Biochemist: The target is Escherichia coli deoxyguanosinetriphosphate triphosphohydrolase: MFSHPDVEQLELQGYRVISGLLEIYRPLLSLSLSDFTELVEKERVKRFPIESRLFHKLSTRHRLAYVEAVSKLPSDSPEFPLWEYYYRCRLLQDYISGMTDLYAWDEYRRLMAVEQ

The starting binder is this nanobody: DVQLVESGGGSVQAGGSLRLSCAASGKNLENRTMGWFRQAPGKEREGVAAGRAITGSTYYADSVKGRFTVSLDNAENTVYLQMNSLKPEDTALYYCAAGSILRRINLRPEDYDYWGQGTQVTVSS

Predicted starting complex, target first:
Amino acid sequence: MFSHPDVEQLELQGYRVISGLLEIYRPLLSLSLSDFTELVEKERVKRFPIESRLFHKLSTRHRLAYVEAVSKLPSDSPEFPLWEYYYRCRLLQDYISGMTDLYAWDEYRRLMAVEQ
Amino acid sequence: DVQLVESGGGSVQAGGSLRLSCAASGKNLENRTMGWFRQAPGKEREGVAAGRAITGSTYYADSVKGRFTVSLDNAENTVYLQMNSLKPEDTALYYCAAGSILRRINLRPEDYDYWGQGTQVTVSS
């Protein structure tokens, strides 16, 4: 529609926060199918302490939606790992995009401060 | 690591009822598919019923639909099989098993990773 300098700045700040949160949560995407499956089933896996903490921050509703989507896939399909990974990405994307701007900004700041 | 211990087996007359229990040790049993299987002497192990606490999904073999009910108690970390209207054909060693919630719910033994020792059910005519 129309662009105002303040609106454009807020949009750029929002993009950076969302992108930063996606990078912070990326370790969940780096787990193999078998390791992420173990995390989903056990909710805490000692060999993956960072991933376990990140997993716990995901809401139960988003985790349930992921389980429902993946559990409907044909288990013997050679494409199962691809679709699981797609739904794993959707889990993170839906969780982060569902945050309010203020909540996302506060969460990003806390996670960046801990990593320093 | 899940350890599964079945109980509640026994002998009953045809038309009777039994309730099997499967106590699990370990964490997060609610995040698994729990299945009941049975094996009669000289026959292959066959799936009977399966359920998931987290989604509420259940699945039954055609031979037991309407007669058997699987239920899960997350607080007790226990899965049950209520068996009604029992027939002599239901005589078998019954096993509790646990598999992944990330697979479509099914009764294929190869999709279950953990197994109990079994409890005998005998139905006399």
């Amino acid at each position: 529609m129309f662009s105002h300098p303040d609106v454009e700045q807020l949009e750029l700040q929002g993009y950076r926060v969302i992108s930063g949160l996606l990078e912070i949560y990326r370790p969940l995407l780096s787990l193999s199918l078998s390791d992420f499956t173990e995390l989903v089933e056990k909710e805490r896996v000692k060999r993956f302490p960072i991933e376990s903490r990140l997993f716990h921050k995901l809401s139960t509703r988003h985790r349930l939606a992921y389980v429902e989507a993946v559990s409907k896939l044909p288990s013997d399909s050679p494409e199962f790992p691809l679709w699981e990974y797609y739904y794993r990405c959707r889990l993170l994307q839906d969780y982060i995009s569902g945050m309010t701007d203020l909540y996302a900004w506060d969460e990003y700041r806390r996670l960046m401060a801990v990593e320093q | 690591d899940v350890q599964l211990v079945e109980s509640g087996g026994g002998s009953v007359q045809a038309g009777g009822s039994l309730r099997l229990s499967c106590a699990a040790s370990g964490k997060n049993l609610e995040n698994r598919t729990m299945g009941w299987f049975r094996q009669a002497p000289g026959k292959e192990r066959e799936g009977v019923a399966a359920g998931r606490a987290i989604t509420g999904s259940t699945y039954y073999a055609d031979s037991v639909k309407g007669r058997f009910t699987v239920s899960l108690d997350n607080a007790e970390n226990t899965v049950y099989l209520q068996m009604n209207s029992l027939k002599p054909e239901d005589t078998a060693l019954y096993y509790c098993a646990a598999g992944s919630i990330l697979r479509r719910i099914n009764l294929r033994p190869e999709d279950y990773d953990y197994w109990g020792q079994g409890t005998q059910v005998t139905v006399s005519s």

Structural biologist: All structures and binding effects we discuss are computed predictions, not laboratory measurements.

Biochemist: Numbering sequentially along each chain, does the binder substitution R104E hurt or help?

Structural biologist: It hurts predicted binding. Arg104 in CDR3 hydrogen-bonds with the target's Ser71, Lys72 and Ser75, partly through its backbone. With glutamate, the binder has no reliable placement, perhaps because negative charge suits the carbonyls at that helix end poorly. The starting design remains our template, the best so far.

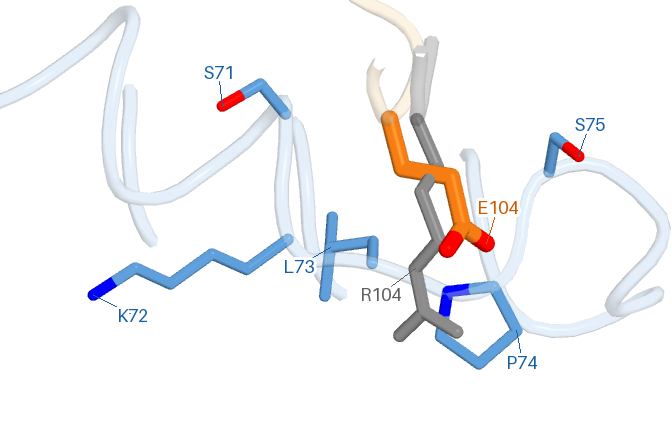
R104E beside target residues Ser71 to Ser75, with the old side chain gray, the new one orange and the target blue. The close-ups each come from a single predicted structure, whose polar contacts are dashed; only those that persist from model to model count as bonds in the text.

Biochemist: Is I54M likely to make the binder stickier?

Structural biologist: Yes, it is predicted to be stickier. Ile54 in CDR2 rests against the target's Leu64, while methionine also reaches Val67. Its longer, flexible chain probably covers this hydrophobic patch better. Met54 joins the template.

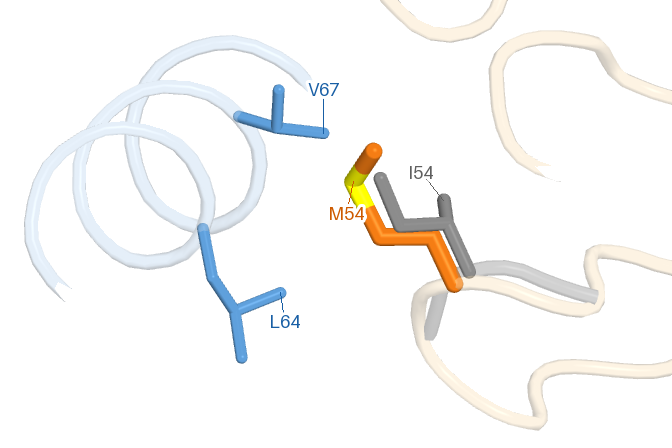
I54M with the target's Leu64 and Val67.

Biochemist: Up, down or flat: how do R52F, L102F and R104Q together affect binding?

Structural biologist: Sharply down, in the prediction. In the template, Arg52 grazes target Ser71, Leu102 nestles against target Thr37, Tyr66, Val67 and Val70, and Arg104 hydrogen-bonds to the target backbone. The variant has no convincing fit, and I cannot separate the three effects.

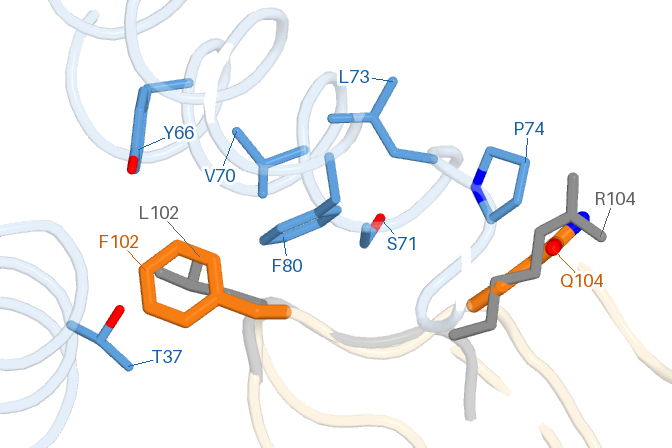
L102F and R104Q with target residues including Thr37, Tyr66, Val70 and Leu73.

Biochemist: Is the R103T design stronger or weaker than the template?

Structural biologist: Much weaker, as modelled. The binder's Arg103 lies against target Phe80 and hydrogen-bonds to the backbone of target Ser75. Short, branched threonine may lack that reach, and the binding arrangement becomes uncertain.

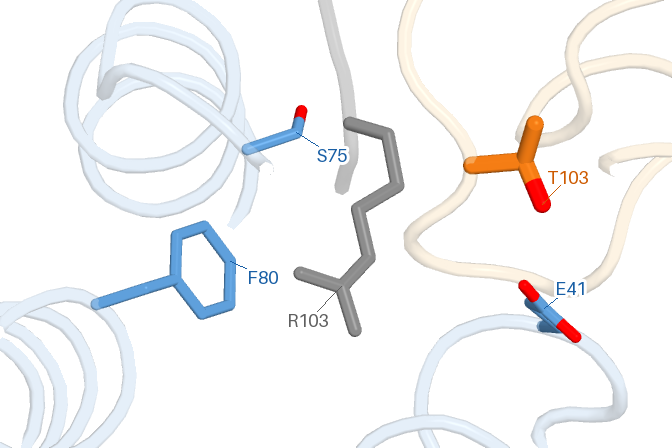
R103T laid onto the earlier design's pose, with target Glu41, Ser75 and Phe80.

Biochemist: Does combining N28E, G99R and R103F cost us anything?

Structural biologist: Yes, much of the predicted binding. The template's Asn28 touches target Lys42, Gly99 has no steady partner, and Arg103 engages target Ser75 and Phe80. No dependable complex emerges with all three replaced, so none can be singled out.

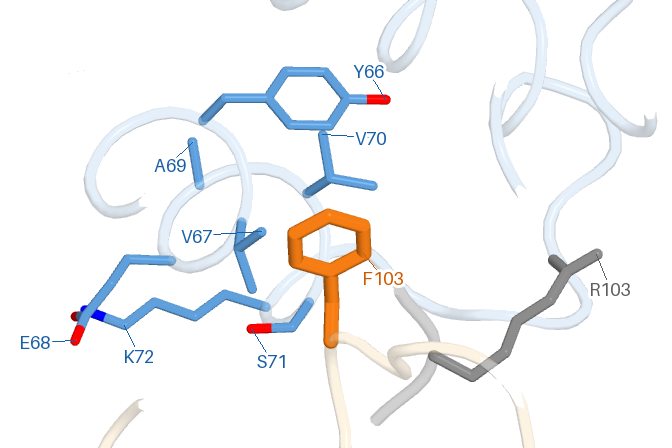
R103F laid onto the earlier design's pose, with target residues Tyr66 to Lys72.

Biochemist: Does the design with L102F alone bind less well than the template?

Structural biologist: Yes, it is expected to bind far less well. Leucine fits among the target's Thr37, Tyr66, Val67 and Val70, whereas phenylalanine leaves the docking unresolved. The rigid ring is probably too bulky for this largely hydrophobic pocket.

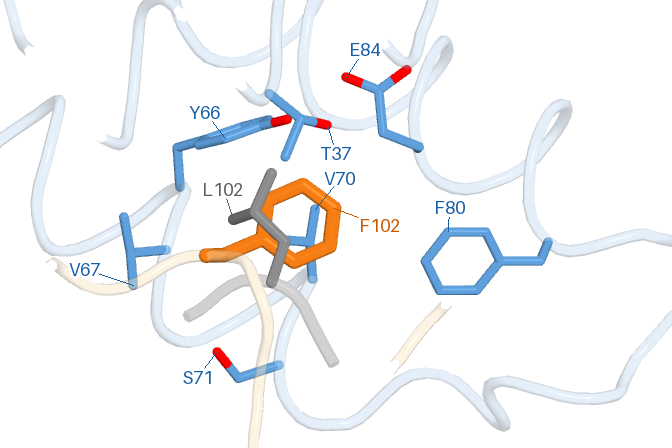
L102F with target residues including Thr37, Tyr66, Val67 and Val70.

Biochemist: Does K27E hurt or help?

Structural biologist: It helps predicted binding. Lys27 in CDR1 makes no lasting contact, but glutamate settles against the target's Lys42, plausibly favored by the opposite charge. The binder's Arg32 also gains packing against target Glu41, although its Arg103 loses the hydrogen bond to target Ser75. Glu27 is carried forward.

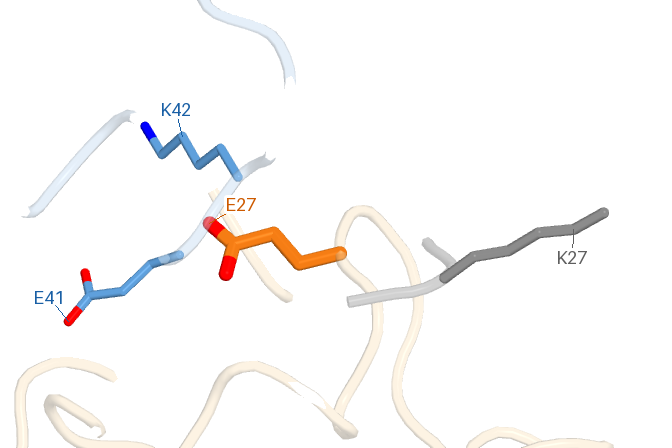
K27E with target Glu41 and Lys42, the old binder laid onto the new pose.

Biochemist: Is T55N likely to make it stickier?

Structural biologist: No, less sticky by prediction. Thr55 in CDR2 leans on the target's Glu68, which asparagine only brushes. Losing that packing may outweigh the return of the hydrogen bond from binder Arg103 to target Ser75. Thr55 stays.

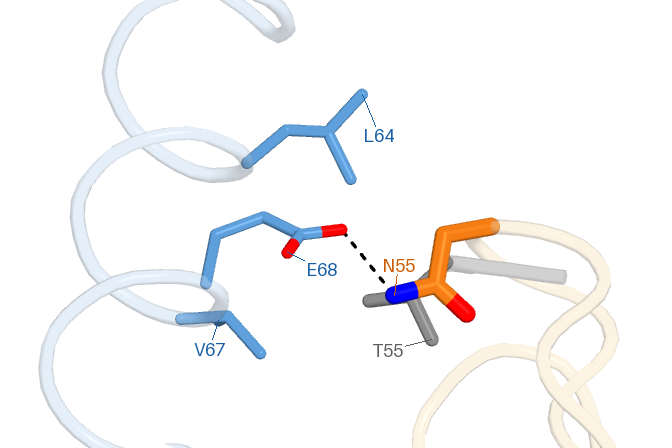
T55N with the target's Leu64, Val67 and Glu68.

Biochemist: Up, down or flat for S100N, R103H and R104K together?

Structural biologist: Up, as computed, and all three enter the template. His103 sits against target Ser75 and Phe80, where arginine by now only skims Ser71 and Ser75. Asn100 gives up serine's hydrogen bond to target Glu41, and Lys104 trades arginine's hydrogen bonds for glancing contacts.

Elsewhere, binder Ile101 gains packing and a backbone hydrogen bond with target Glu41, while binder Leu102 loses target Val67. Binder Arg108 swaps a salt bridge with target Asp76 for a hydrogen bond to Ser75. The loop seems to resettle, with no single substitution clearly responsible.

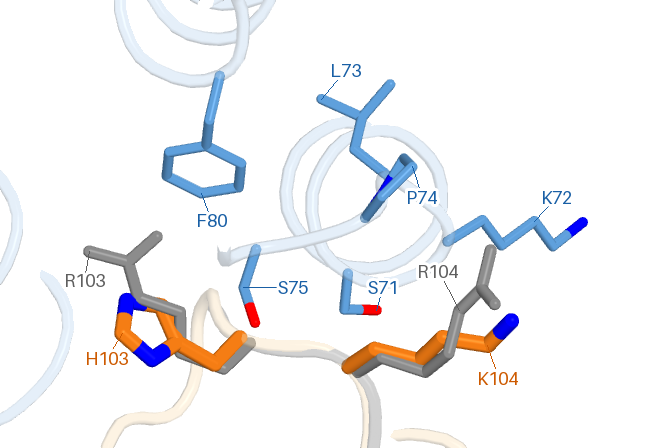
R103H and R104K with target residues Ser71 to Ser75 and Phe80.

Biochemist: Is the L102Y design stronger or weaker?

Structural biologist: Far weaker, in the prediction. Leucine contacts the target's Thr37, Tyr66 and Val70, but tyrosine yields no trustworthy arrangement. As with phenylalanine, the ring appears to be a poor fit.

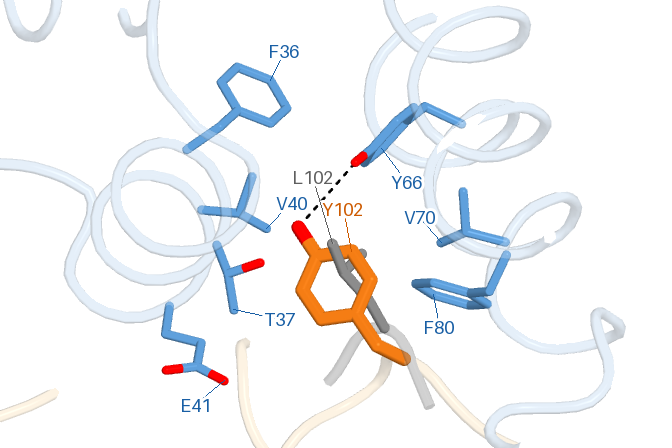
L102Y with target residues including Thr37, Val40, Tyr66 and Val70.

Biochemist: Do E27L, N28Q and L102E together cost us binding?

Structural biologist: Yes, the predicted loss is large. The template's Glu27 meets target Lys42, Asn28 grazes target Glu43, and Leu102 occupies its pocket, while the variant cannot be placed with confidence. Burying a charge at 102 is a plausible cause, though this design does not isolate it.

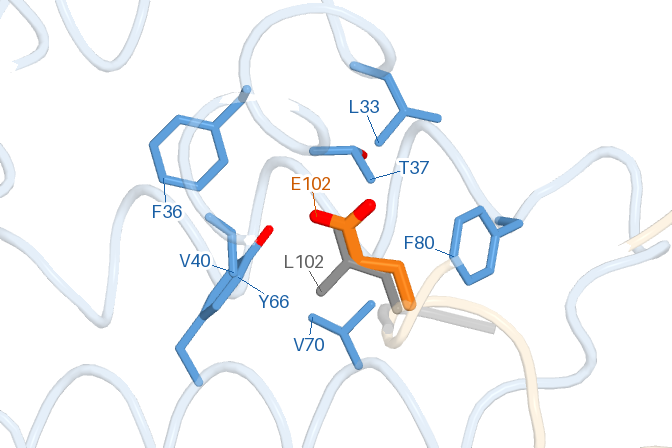
L102E laid onto the earlier design's pose, with target residues including Thr37, Tyr66 and Val70.

Biochemist: Does the N31Q design bind less well?

Structural biologist: Yes, far less well, as modelled. Both amides touch the target's Glu41 and Glu43 and hydrogen-bond to Glu43, but glutamine loses the bond to Glu41's backbone. Its extra methylene probably spoils that geometry. Binder Thr55 also loses its packing against target Glu68, and a new salt bridge from binder Glu27 to target Lys42 does not compensate.

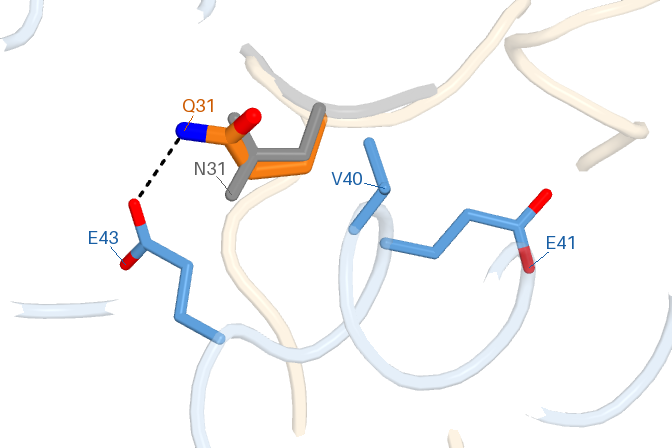
N31Q with the target's Val40, Glu41 and Glu43.

Biochemist: Does R32K hurt or help?

Structural biologist: It hurts predicted binding badly. Arg32 in CDR1 presses against the target's Glu41 and forms a salt bridge with it. Lysine keeps the charge yet gives no well-defined complex, suggesting that arginine's flat, multi-donor guanidinium group matters.

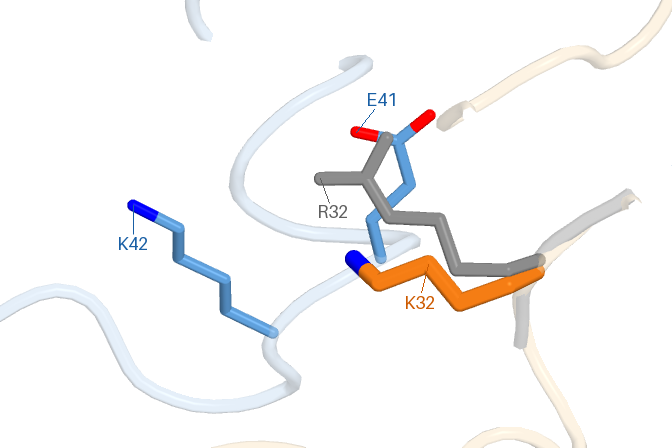
R32K laid onto the earlier design's pose, with target Glu41 and Lys42.

Biochemist: Is H103Q likely to make the binder stickier?

Structural biologist: No, it is expected to be less sticky. Glutamine keeps histidine's contact with target Ser75 but loses Phe80, so a ring may fit better here. Other contacts shift too: binder Asp1 loses a salt bridge with target Lys42, while binder Leu102 and Arg108 regain target Val67 and Asp76, respectively. The cause is therefore uncertain.

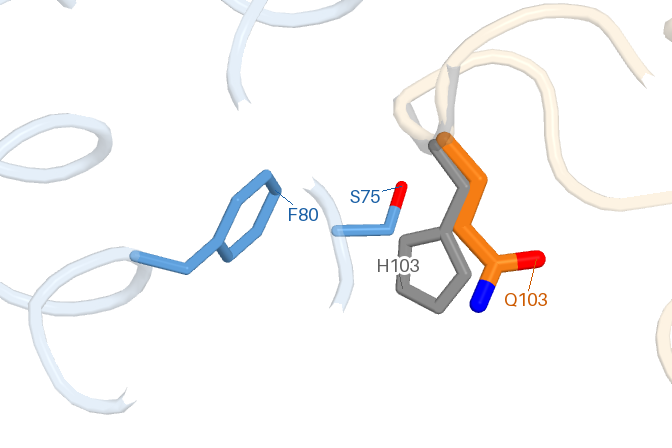
H103Q with the target's Ser75 and Phe80.

Biochemist: Up, down or flat for E27K?

Structural biologist: Steeply down, by prediction. Glutamate rests against the target's Lys42, and restoring lysine leaves the binder without a clear position. Repulsion between the lysines would fit both directions of this swap.

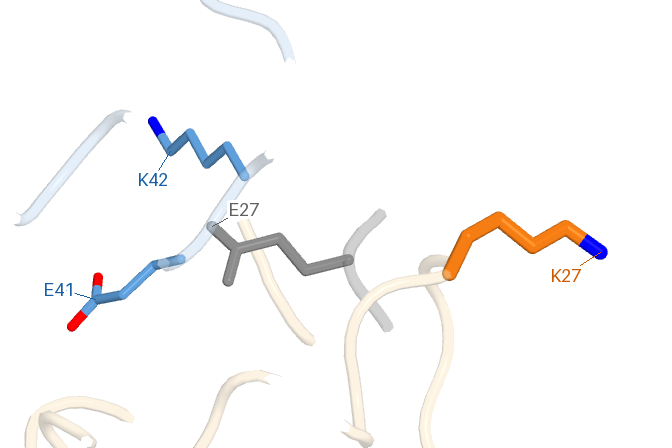
E27K with the target's Glu41 and Lys42.

Biochemist: Is the M34F design stronger or weaker than the template?

Structural biologist: Stronger, as computed, so Phe34 is kept. Neither side chain at this CDR1 position steadily touches the target. Binder Ile101 gains target Val40, while binder Asp1 loses its salt bridge with target Lys42. Binder Asn31 and His103 also lose packing against target Glu43 and Phe80, respectively. These contacts do not readily explain the gain, which may be indirect.

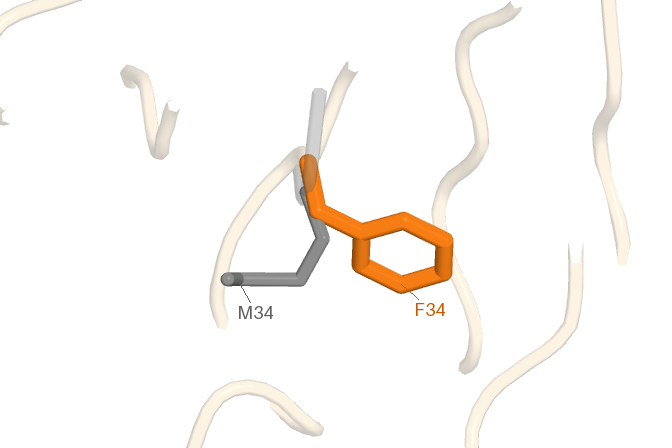
M34F, with no target residue close enough to be drawn.

Biochemist: Which design comes out best overall?

Structural biologist: The one carrying K27E, M34F, I54M, S100N, R103H and R104K, with a confidently modelled interface and far better predicted binding than the start: DVQLVESGGGSVQAGGSLRLSCAASGENLENRTFGWFRQAPGKEREGVAAGRAMTGSTYYADSVKGRFTVSLDNAENTVYLQMNSLKPEDTALYYCAAGNILHKINLRPEDYDYWGQGTQVTVSS

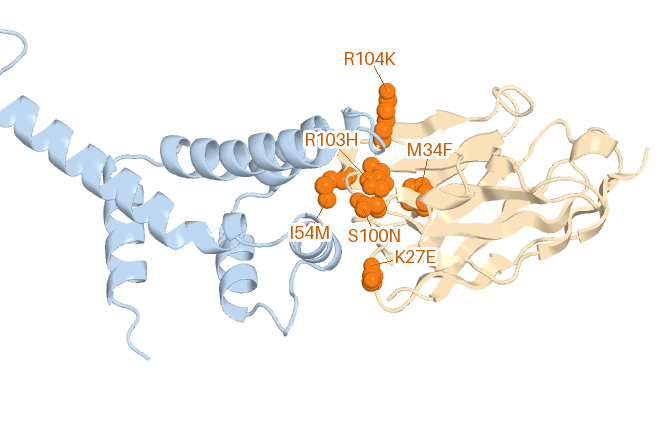
The whole final complex, target pale blue and binder pale orange, with side chains that differ from the start as orange spheres.

Biochemist: So what does this target want from a binder?

Structural biologist: The predictions favor precise polar contacts beside aliphatic packing. In CDR1, they favor acidic Glu27 next to target Lys42, the short amide of Asn31 bonding to target Glu41 and Glu43, and Arg32 paired with target Glu41. In CDR2, they favor flexible, hydrophobic Met54 against target Val67 and compact Thr55 against target Glu68.

In CDR3, Ile101 covers target Val40, Glu41 and Val67, and Leu102 fills the pocket formed by target Thr37, Tyr66, Val67 and Val70. His103 beside target Ser75 is preferred to glutamine, although its contact with target Phe80 appears dispensable. Away from the interface, Phe34 is preferred to methionine.

The predictions argue against aromatic rings at binder position 102, lysine at 27, threonine at 103 and glutamate at 104. Even the conservative N31Q and R32K carry large predicted losses, so side-chain length and shape seem to matter alongside charge.